Engineer: What is the target, and where does the binder sit?

Analyst: It is LAMTOR5, a subunit of the Ragulator complex. A nanobody lies across a surface made of strands, helices and their connecting loops. Both the structures and the effects on binding come from computation, not measurement.

Engineer: The target sequence is MDRECFRMPSGRWAASRMKNPSIVGVLCTDSQGLNLGCRGTLSDEHAGVISVLAQQAAKLTSDPTDIPVVCLESDNGNVMIQKHDGITVAVHKMAS

The starting nanobody is DVQLVESGGGLVQAGGSLGLSCAASGTLRKNSSVGWYRQAPGKQREMVATSYSEDETNYADSAKGRFTISRDNAKNTVYLQMNSLKPEDTAVYYCNYLGLGPSLKEYNYWGQGTQVTVSS

Predicted starting complex, target first:
Amino acid sequence: MDRECFRMPSGRWAASRMKNPSIVGVLCTDSQGLNLGCRGTLSDEHAGVISVLAQQAAKLTSDPTDIPVVCLESDNGNVMIQKHDGITVAVHKMAS
Amino acid sequence: DVQLVESGGGLVQAGGSLGLSCAASGTLRKNSSVGWYRQAPGKQREMVATSYSEDETNYADSAKGRFTISRDNAKNTVYLQMNSLKPEDTAVYYCNYLGLGPSLKEYNYWGQGTQVTVSS
């Protein structure tokens, strides 16, 4: 997962991710589900559920250095979600 | 359900122009990805242009500088202006609407396609 959200203003990070033609949505949230930046198919309405999914997934590993990736697969693509250091990143990608 | 209907395809000579339109049933949300894809015979479907919001667009390298996507939310319609057409642009062009519901359920709709044929 891309962690550049901390290194750039959240809007610029989201715009940079959307230059990849397979990526159709991006979102970055803090640990409380506050939207730090989004573009495309992902928006404010998704921030809470994405943050909760990442938090619950973290409870499934016994090693705090083993950072899970949640992947919501569909026929048309996926949403990949990963939390690291209090920041959760979600990327919505179309299947080729 | 959203239904998408493309129009504007046809036969055009190389160097010519065509405008495609895609009318959608229902209201398209501003945060949805709408756009144009194409599929030539024997090839995989490829992105041509997408619009994520009023001012956010993305183009395939093959389309940059020649094609322009635009969006009229009041008419629920998305457009693709294609200029300087080449025989390589010959394909069926599909309109696409892609969104995520509040629970991350994916909603993905495609039109039936419109044929664009560019002759030399």

Numbering is sequential along each chain, with no antibody scheme. What does the replacement Y52L do? In the nanobody's CDR2, Tyr52 rests against the target's Met18, Val24 and Gly40 and hydrogen bonds to the Ile23 backbone.

Analyst: It scores below the starting design. Leucine keeps Val24 and Gly40, adding a backbone hydrogen bond with the latter, but loses Met18 and Ile23. It probably lacks the reach and hydroxyl for those contacts.

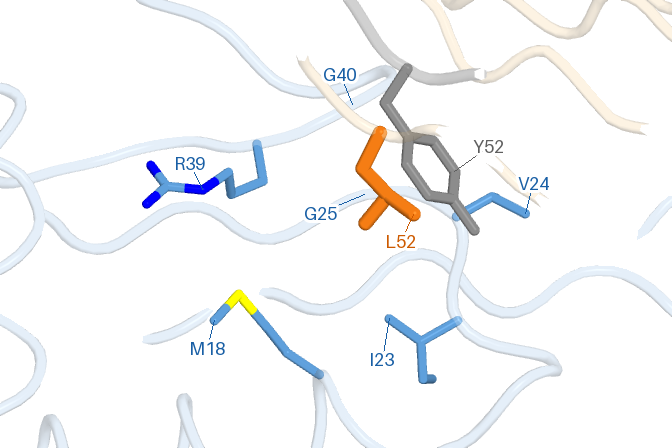
Y52L near the target's Met18, Ile23, Val24 and Gly40, with the old side chain gray, the new one orange and target residues blue. Dashes in these pictures mark polar contacts in a single prediction; some don't hold up in repeat predictions, and the text doesn't count them.

Engineer: And E106T in CDR3? Glu106 hydrogen bonds to the target's Ser74, Asn76 and His92.

Analyst: That mutant also scores below the start. Threonine only rests against Asn76, and seems too short to make the three bonds.

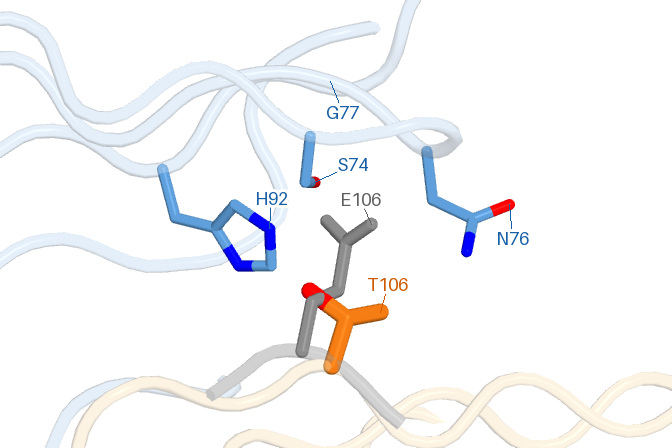
E106T with the target's Ser74, Asn76 and His92.

Engineer: Gly101 in CDR3 bonds through its backbone to the target's His46. What about G101R?

Analyst: It scores about level with the start. The bond survives and arginine adds no steady contact, so the backbone appears to do the work.

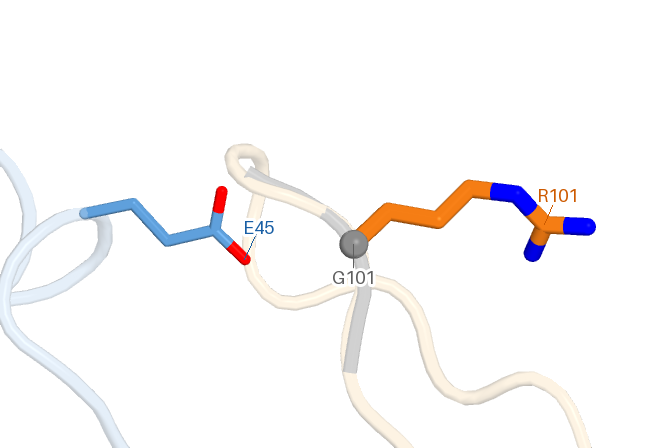
G101R beside the target's Glu45.

Engineer: Does G101L, a hydrophobic replacement at that same His46 contact, differ?

Analyst: The score again hardly moves. Leucine keeps the backbone bond and apparently finds nothing to pack against.

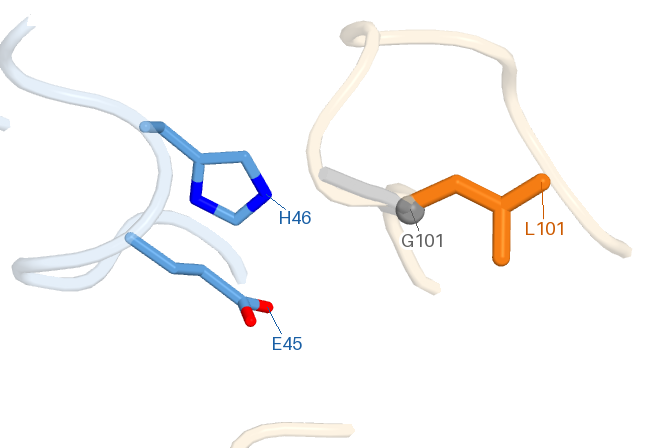
G101L near the target's Glu45 and His46.

Engineer: Gly99 in CDR3 only grazes the target's Thr41. How does G99Q fare?

Analyst: It roughly ties with the start. Glutamine is just as loosely associated with Thr41, so its amide seems to have no partner.

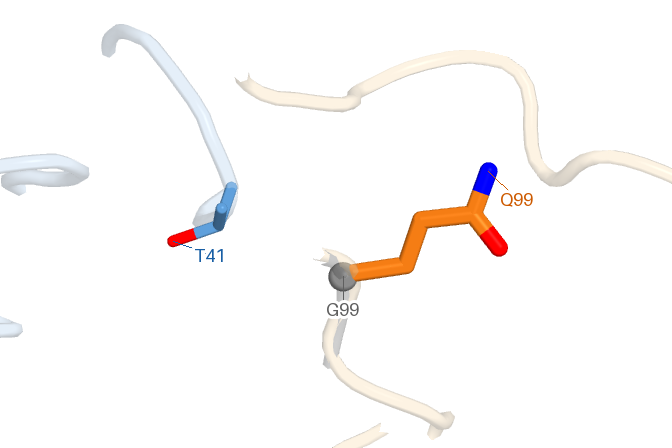
G99Q beside the target's Thr41.

Engineer: What about R29K in CDR1, where Arg29 forms a salt bridge with the target's Glu45?

Analyst: There is no real change. Lysine keeps the charge but holds no steady target contact, suggesting that this bridge contributes little.

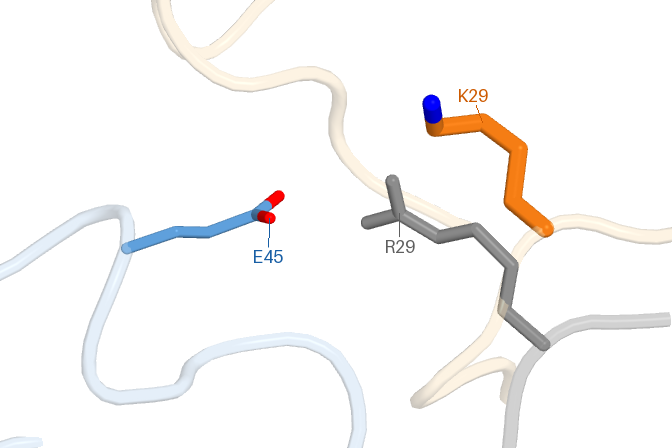
R29K with the target's Glu45.

Engineer: Asn58 in CDR2 brushes the target from Met18 to Pro21. What does N58R do?

Analyst: This mutant scores above the start and becomes the best design so far. Arginine lies against Met18 and hydrogen bonds to the Ile23 backbone. Its length probably carries hydrogen bond donors to carbonyls that asparagine cannot reach. Meanwhile, the nanobody's Glu106 loses its bond to Asn76 and settles against Ser74.

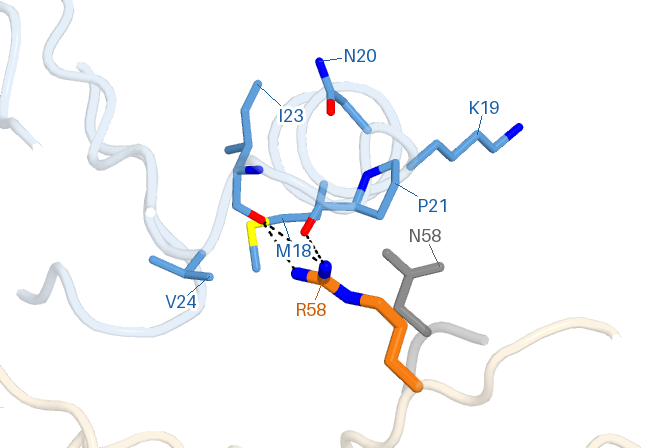
N58R with the target's Met18 to Pro21, Ile23 and Val24.

Engineer: With Arg58 in place, what about E56D? Glu56 in CDR2 lies against the target's Arg39 and forms a salt bridge with it.

Analyst: It scores above the best design so far and is carried forward. Aspartate makes the same contacts, so they don't explain the gain. A shorter side chain may give up less flexibility when the charges pair.

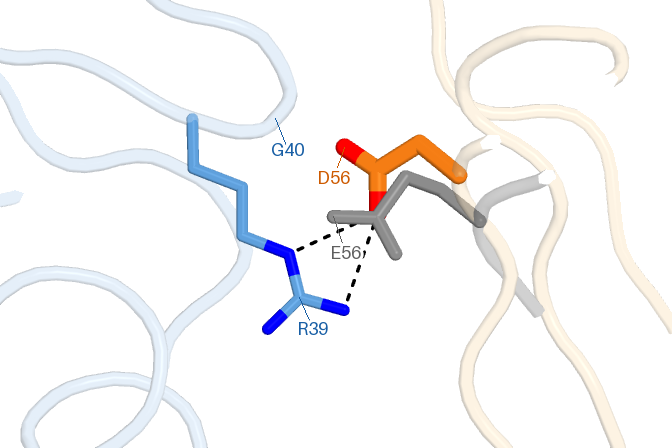
E56D beside the target's Arg39 and Gly40.

Engineer: Leu100 in CDR3 nestles among the target's Thr41, Leu42, His46, Val79 and His92, with a backbone bond to His46. What happens with L100G?

Analyst: The mutant scores far below the best design so far. The prediction cannot place it reliably, so its contacts are unknown. Removing the side chain presumably empties a central pocket and loosens the loop.

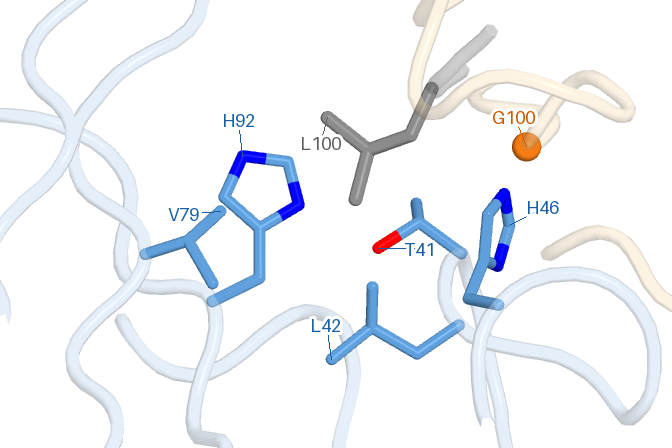
L100G among the target's Thr41, Leu42, His46, Val79 and His92.

Engineer: Back at Gly101 and its backbone bond to the target's His46, how does G101S do?

Analyst: It comes out about even with the best design so far. The bond persists, and as with arginine and leucine, the side chain adds no contact.

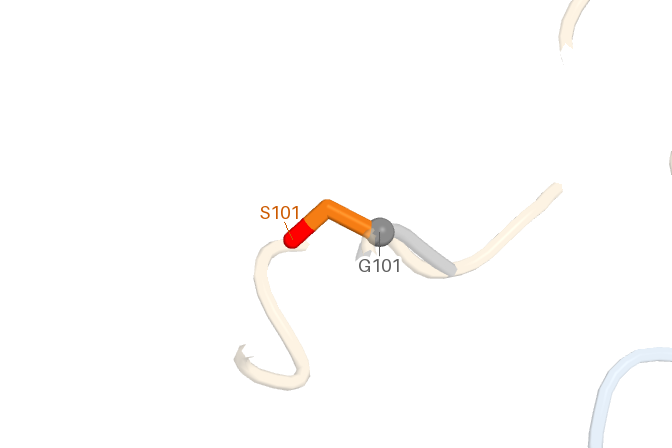
G101S, with no target residue close enough to be drawn.

Engineer: And G101N, at the same backbone contact?

Analyst: That one scores below the best design so far, although the bond remains. The nanobody's Asn31 stops packing against the target's Ser43, but that also happens with G101R at no cost. The contacts leave this drop unexplained.

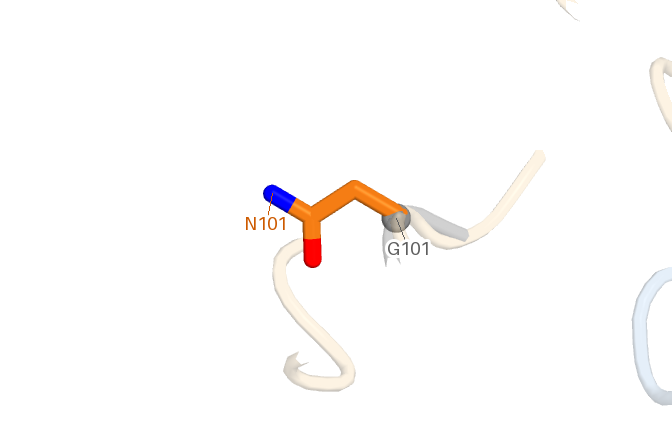
G101N, with no target residue near enough to show.

Engineer: Pro102 in CDR3 skims the target's Glu45, His46 and Val49. What about P102N?

Analyst: It falls below the best design so far. Asparagine touches them just as lightly, but the nanobody's Asn31 loses its hydrogen bond to Ser43, and its Asn108 leaves Asn76. Proline may help by holding the loop in shape.

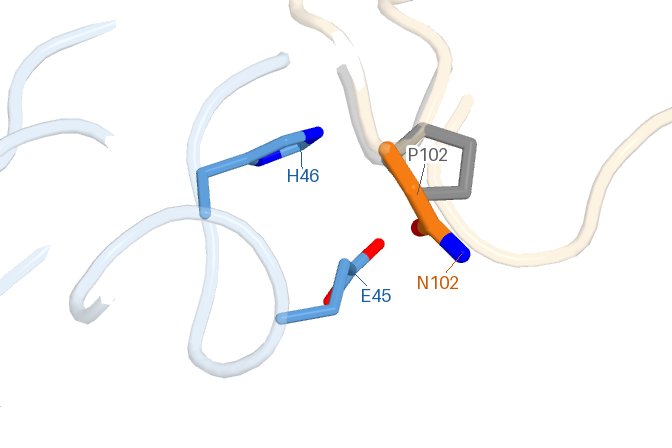
P102N near the target's Glu45 and His46.

Engineer: Leu104 in CDR3 sits against the target's His46, Val49, Ile50 and Leu72. How does L104M compare?

Analyst: Methionine scores below leucine, even though it keeps those neighbors and also reaches Leu42 and Val79. Branched leucine may fit this hydrophobic patch better than a flexible chain does. Touching more residues need not improve predicted binding.

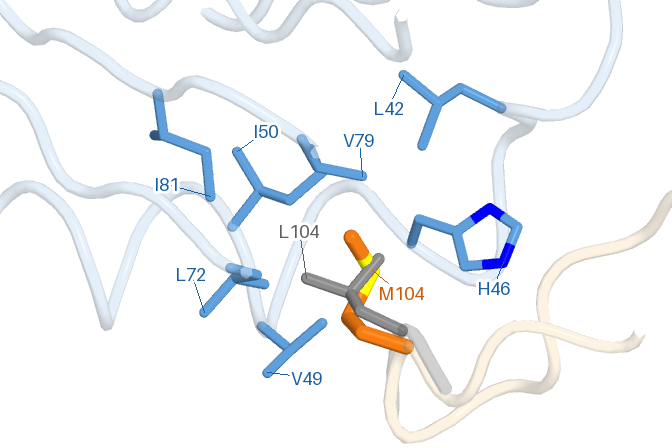
L104M among the target's Leu42, His46, Val49, Ile50, Leu72, Val79 and Ile81.

Engineer: Glu106 now hydrogen bonds to the target's Ser74 and His92 and lies against Asn76. What does E106P do?

Analyst: It scores below the best design so far. Proline, like threonine, keeps only the Asn76 contact. Polar contacts gained by the nanobody's Arg29, Arg58 and Asn108 apparently cannot make up for the two lost bonds.

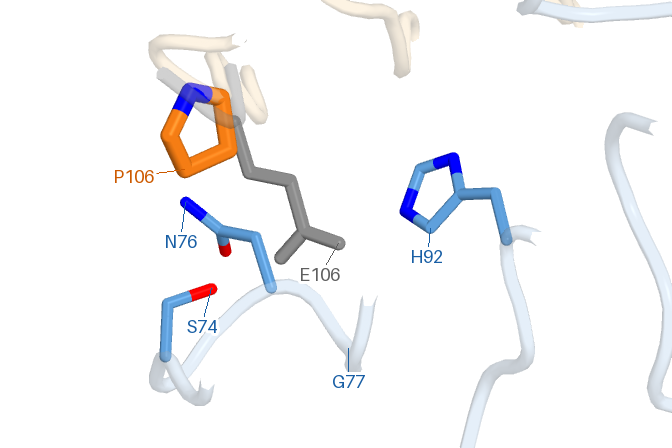
E106P with the target's Ser74, Asn76 and His92.

Engineer: What about G99Y, at the glycine that grazes the target's Thr41?

Analyst: This mutant scores above the best design so far and takes its place. Tyrosine itself still hardly meets Thr41, but the nanobody's Arg58 now packs against Pro21, and its Arg29 bridge to Glu45, which had lapsed, returns. The effect may be indirect. Since glutamine made no difference earlier, the ring may steady the loop in a way that simply replacing glycine does not.

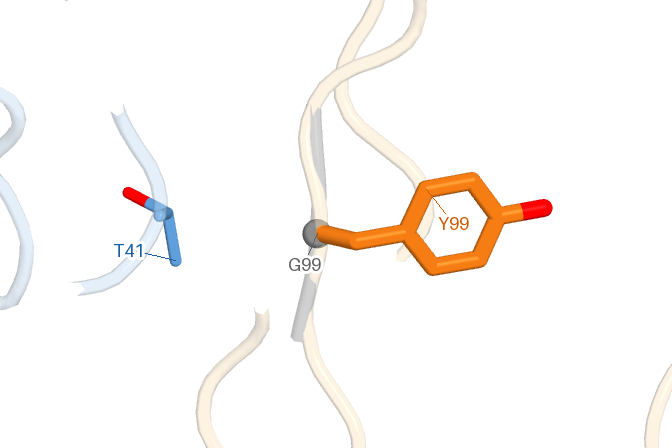
G99Y beside the target's Thr41.

Engineer: With Tyr99 kept, how does E106H affect Glu106's bonds to the target's Ser74 and His92?

Analyst: It scores about the same as the best design so far, so glutamate stays. Histidine makes both bonds and also touches Gly77, while a few contacts shift elsewhere. Set beside threonine and proline, this suggests that reaching those two partners matters more than negative charge.

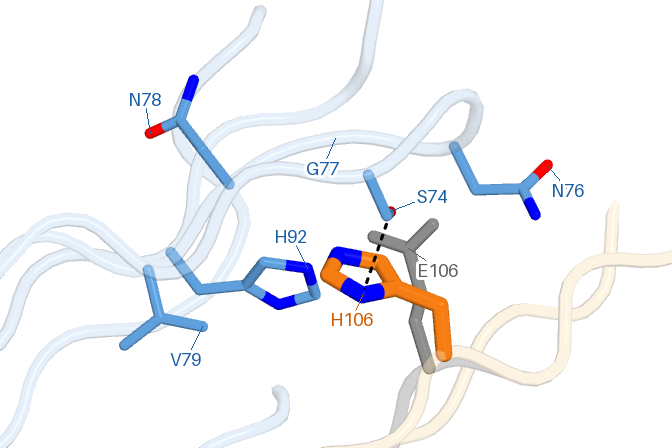
E106H with the target's Ser74, Asn76, Gly77 and His92.

Engineer: Thr57 in CDR2 has only slight contact with the target's Arg39. What about T57R?

Analyst: The score is essentially unchanged. Arginine barely meets Arg39 either, and probably points away, avoiding repulsion between the like charges.

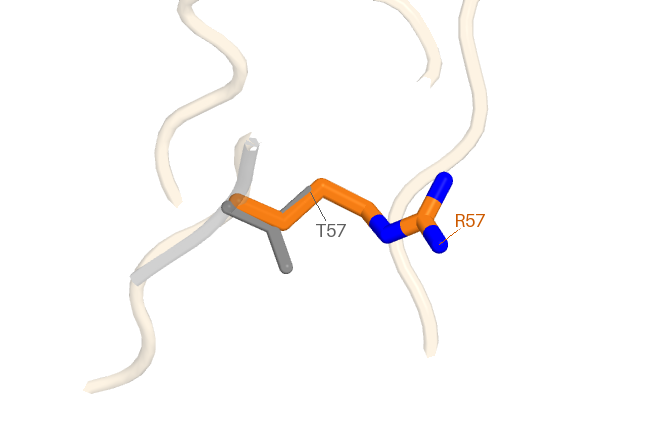
T57R, with no target residue close enough to be drawn.

Engineer: What does Y52L do in the current design? Tyr52 still rests against the target's Met18, Val24 and Gly40, but no longer bonds to Ile23.

Analyst: This time it scores about level with the best design so far, and tyrosine stays. Leucine again keeps Val24 and Gly40 and loses Met18. The nanobody's Arg58 now engages Met18 and Ile23, which may be why the same replacement has stopped being costly.

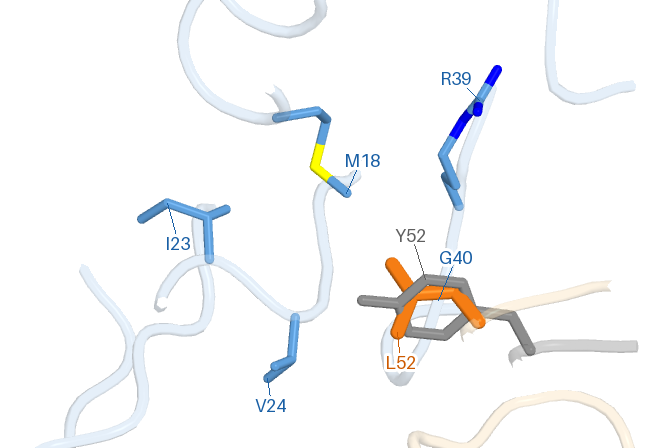
Y52L near the target's Met18, Ile23, Val24 and Gly40.

Engineer: Ser32 in CDR1 lightly touches the target's Gly40 and Thr41. How does S32G fare?

Analyst: It scores far below the best design so far. Glycine has no steady target contact, and the nanobody's Leu100 stops packing against His46. Such small changes hardly explain the size of the drop, though serine may support the loop shapes around Leu100.

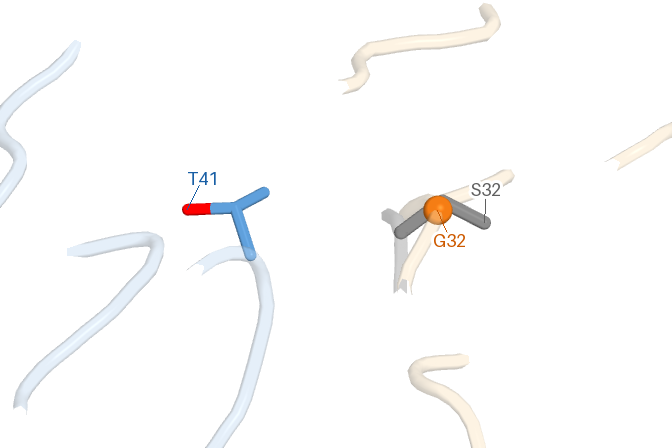
S32G beside the target's Thr41.

Engineer: Which design is best overall?

Analyst: The one combining N58R, E56D and G99Y. It scores far above the start, and its interface is predicted with confidence.

Its sequence is DVQLVESGGGLVQAGGSLGLSCAASGTLRKNSSVGWYRQAPGKQREMVATSYSEDDTRYADSAKGRFTISRDNAKNTVYLQMNSLKPEDTAVYYCNYLYLGPSLKEYNYWGQGTQVTVSS

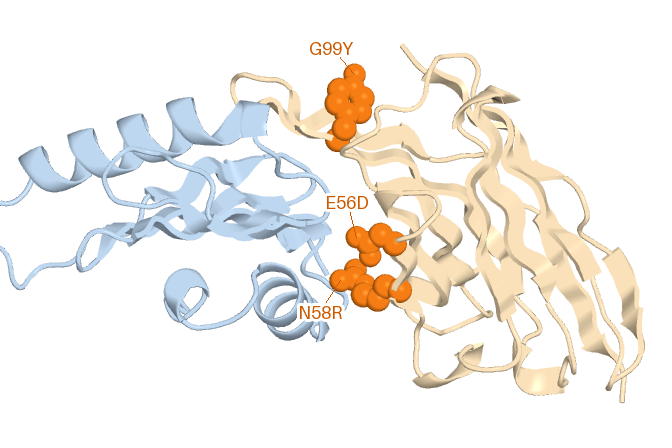
The final complex, with the target pale blue, the nanobody pale orange and side chains that differ from the start as orange spheres.

Engineer: So what does this target want from a binder?

Analyst: The predictions favor leucines at nanobody positions 100 and 104, filling the largely hydrophobic surface around the target's Leu42, His46, Val49, Ile50, Leu72 and Val79. Position 106 does best with a side chain that can hydrogen bond to Ser74 and His92, such as glutamate or histidine. In CDR2, they favor aspartate at 56 facing the target's Arg39, and arginine at 58 reaching the backbone from Met18 to Ile23. Position 52 covers Val24 and Gly40, with tyrosine the safer choice.

They also favor the nanobody's Ser32, Tyr99 and Pro102, which hardly touch the target but may shape the loops. Positions 29, 57 and 101 tolerate some change. The replacements predicted to hurt most are glycine at 32 or 100, and it also looks best to avoid asparagine at 101 or 102, methionine at 104, and threonine or proline at 106.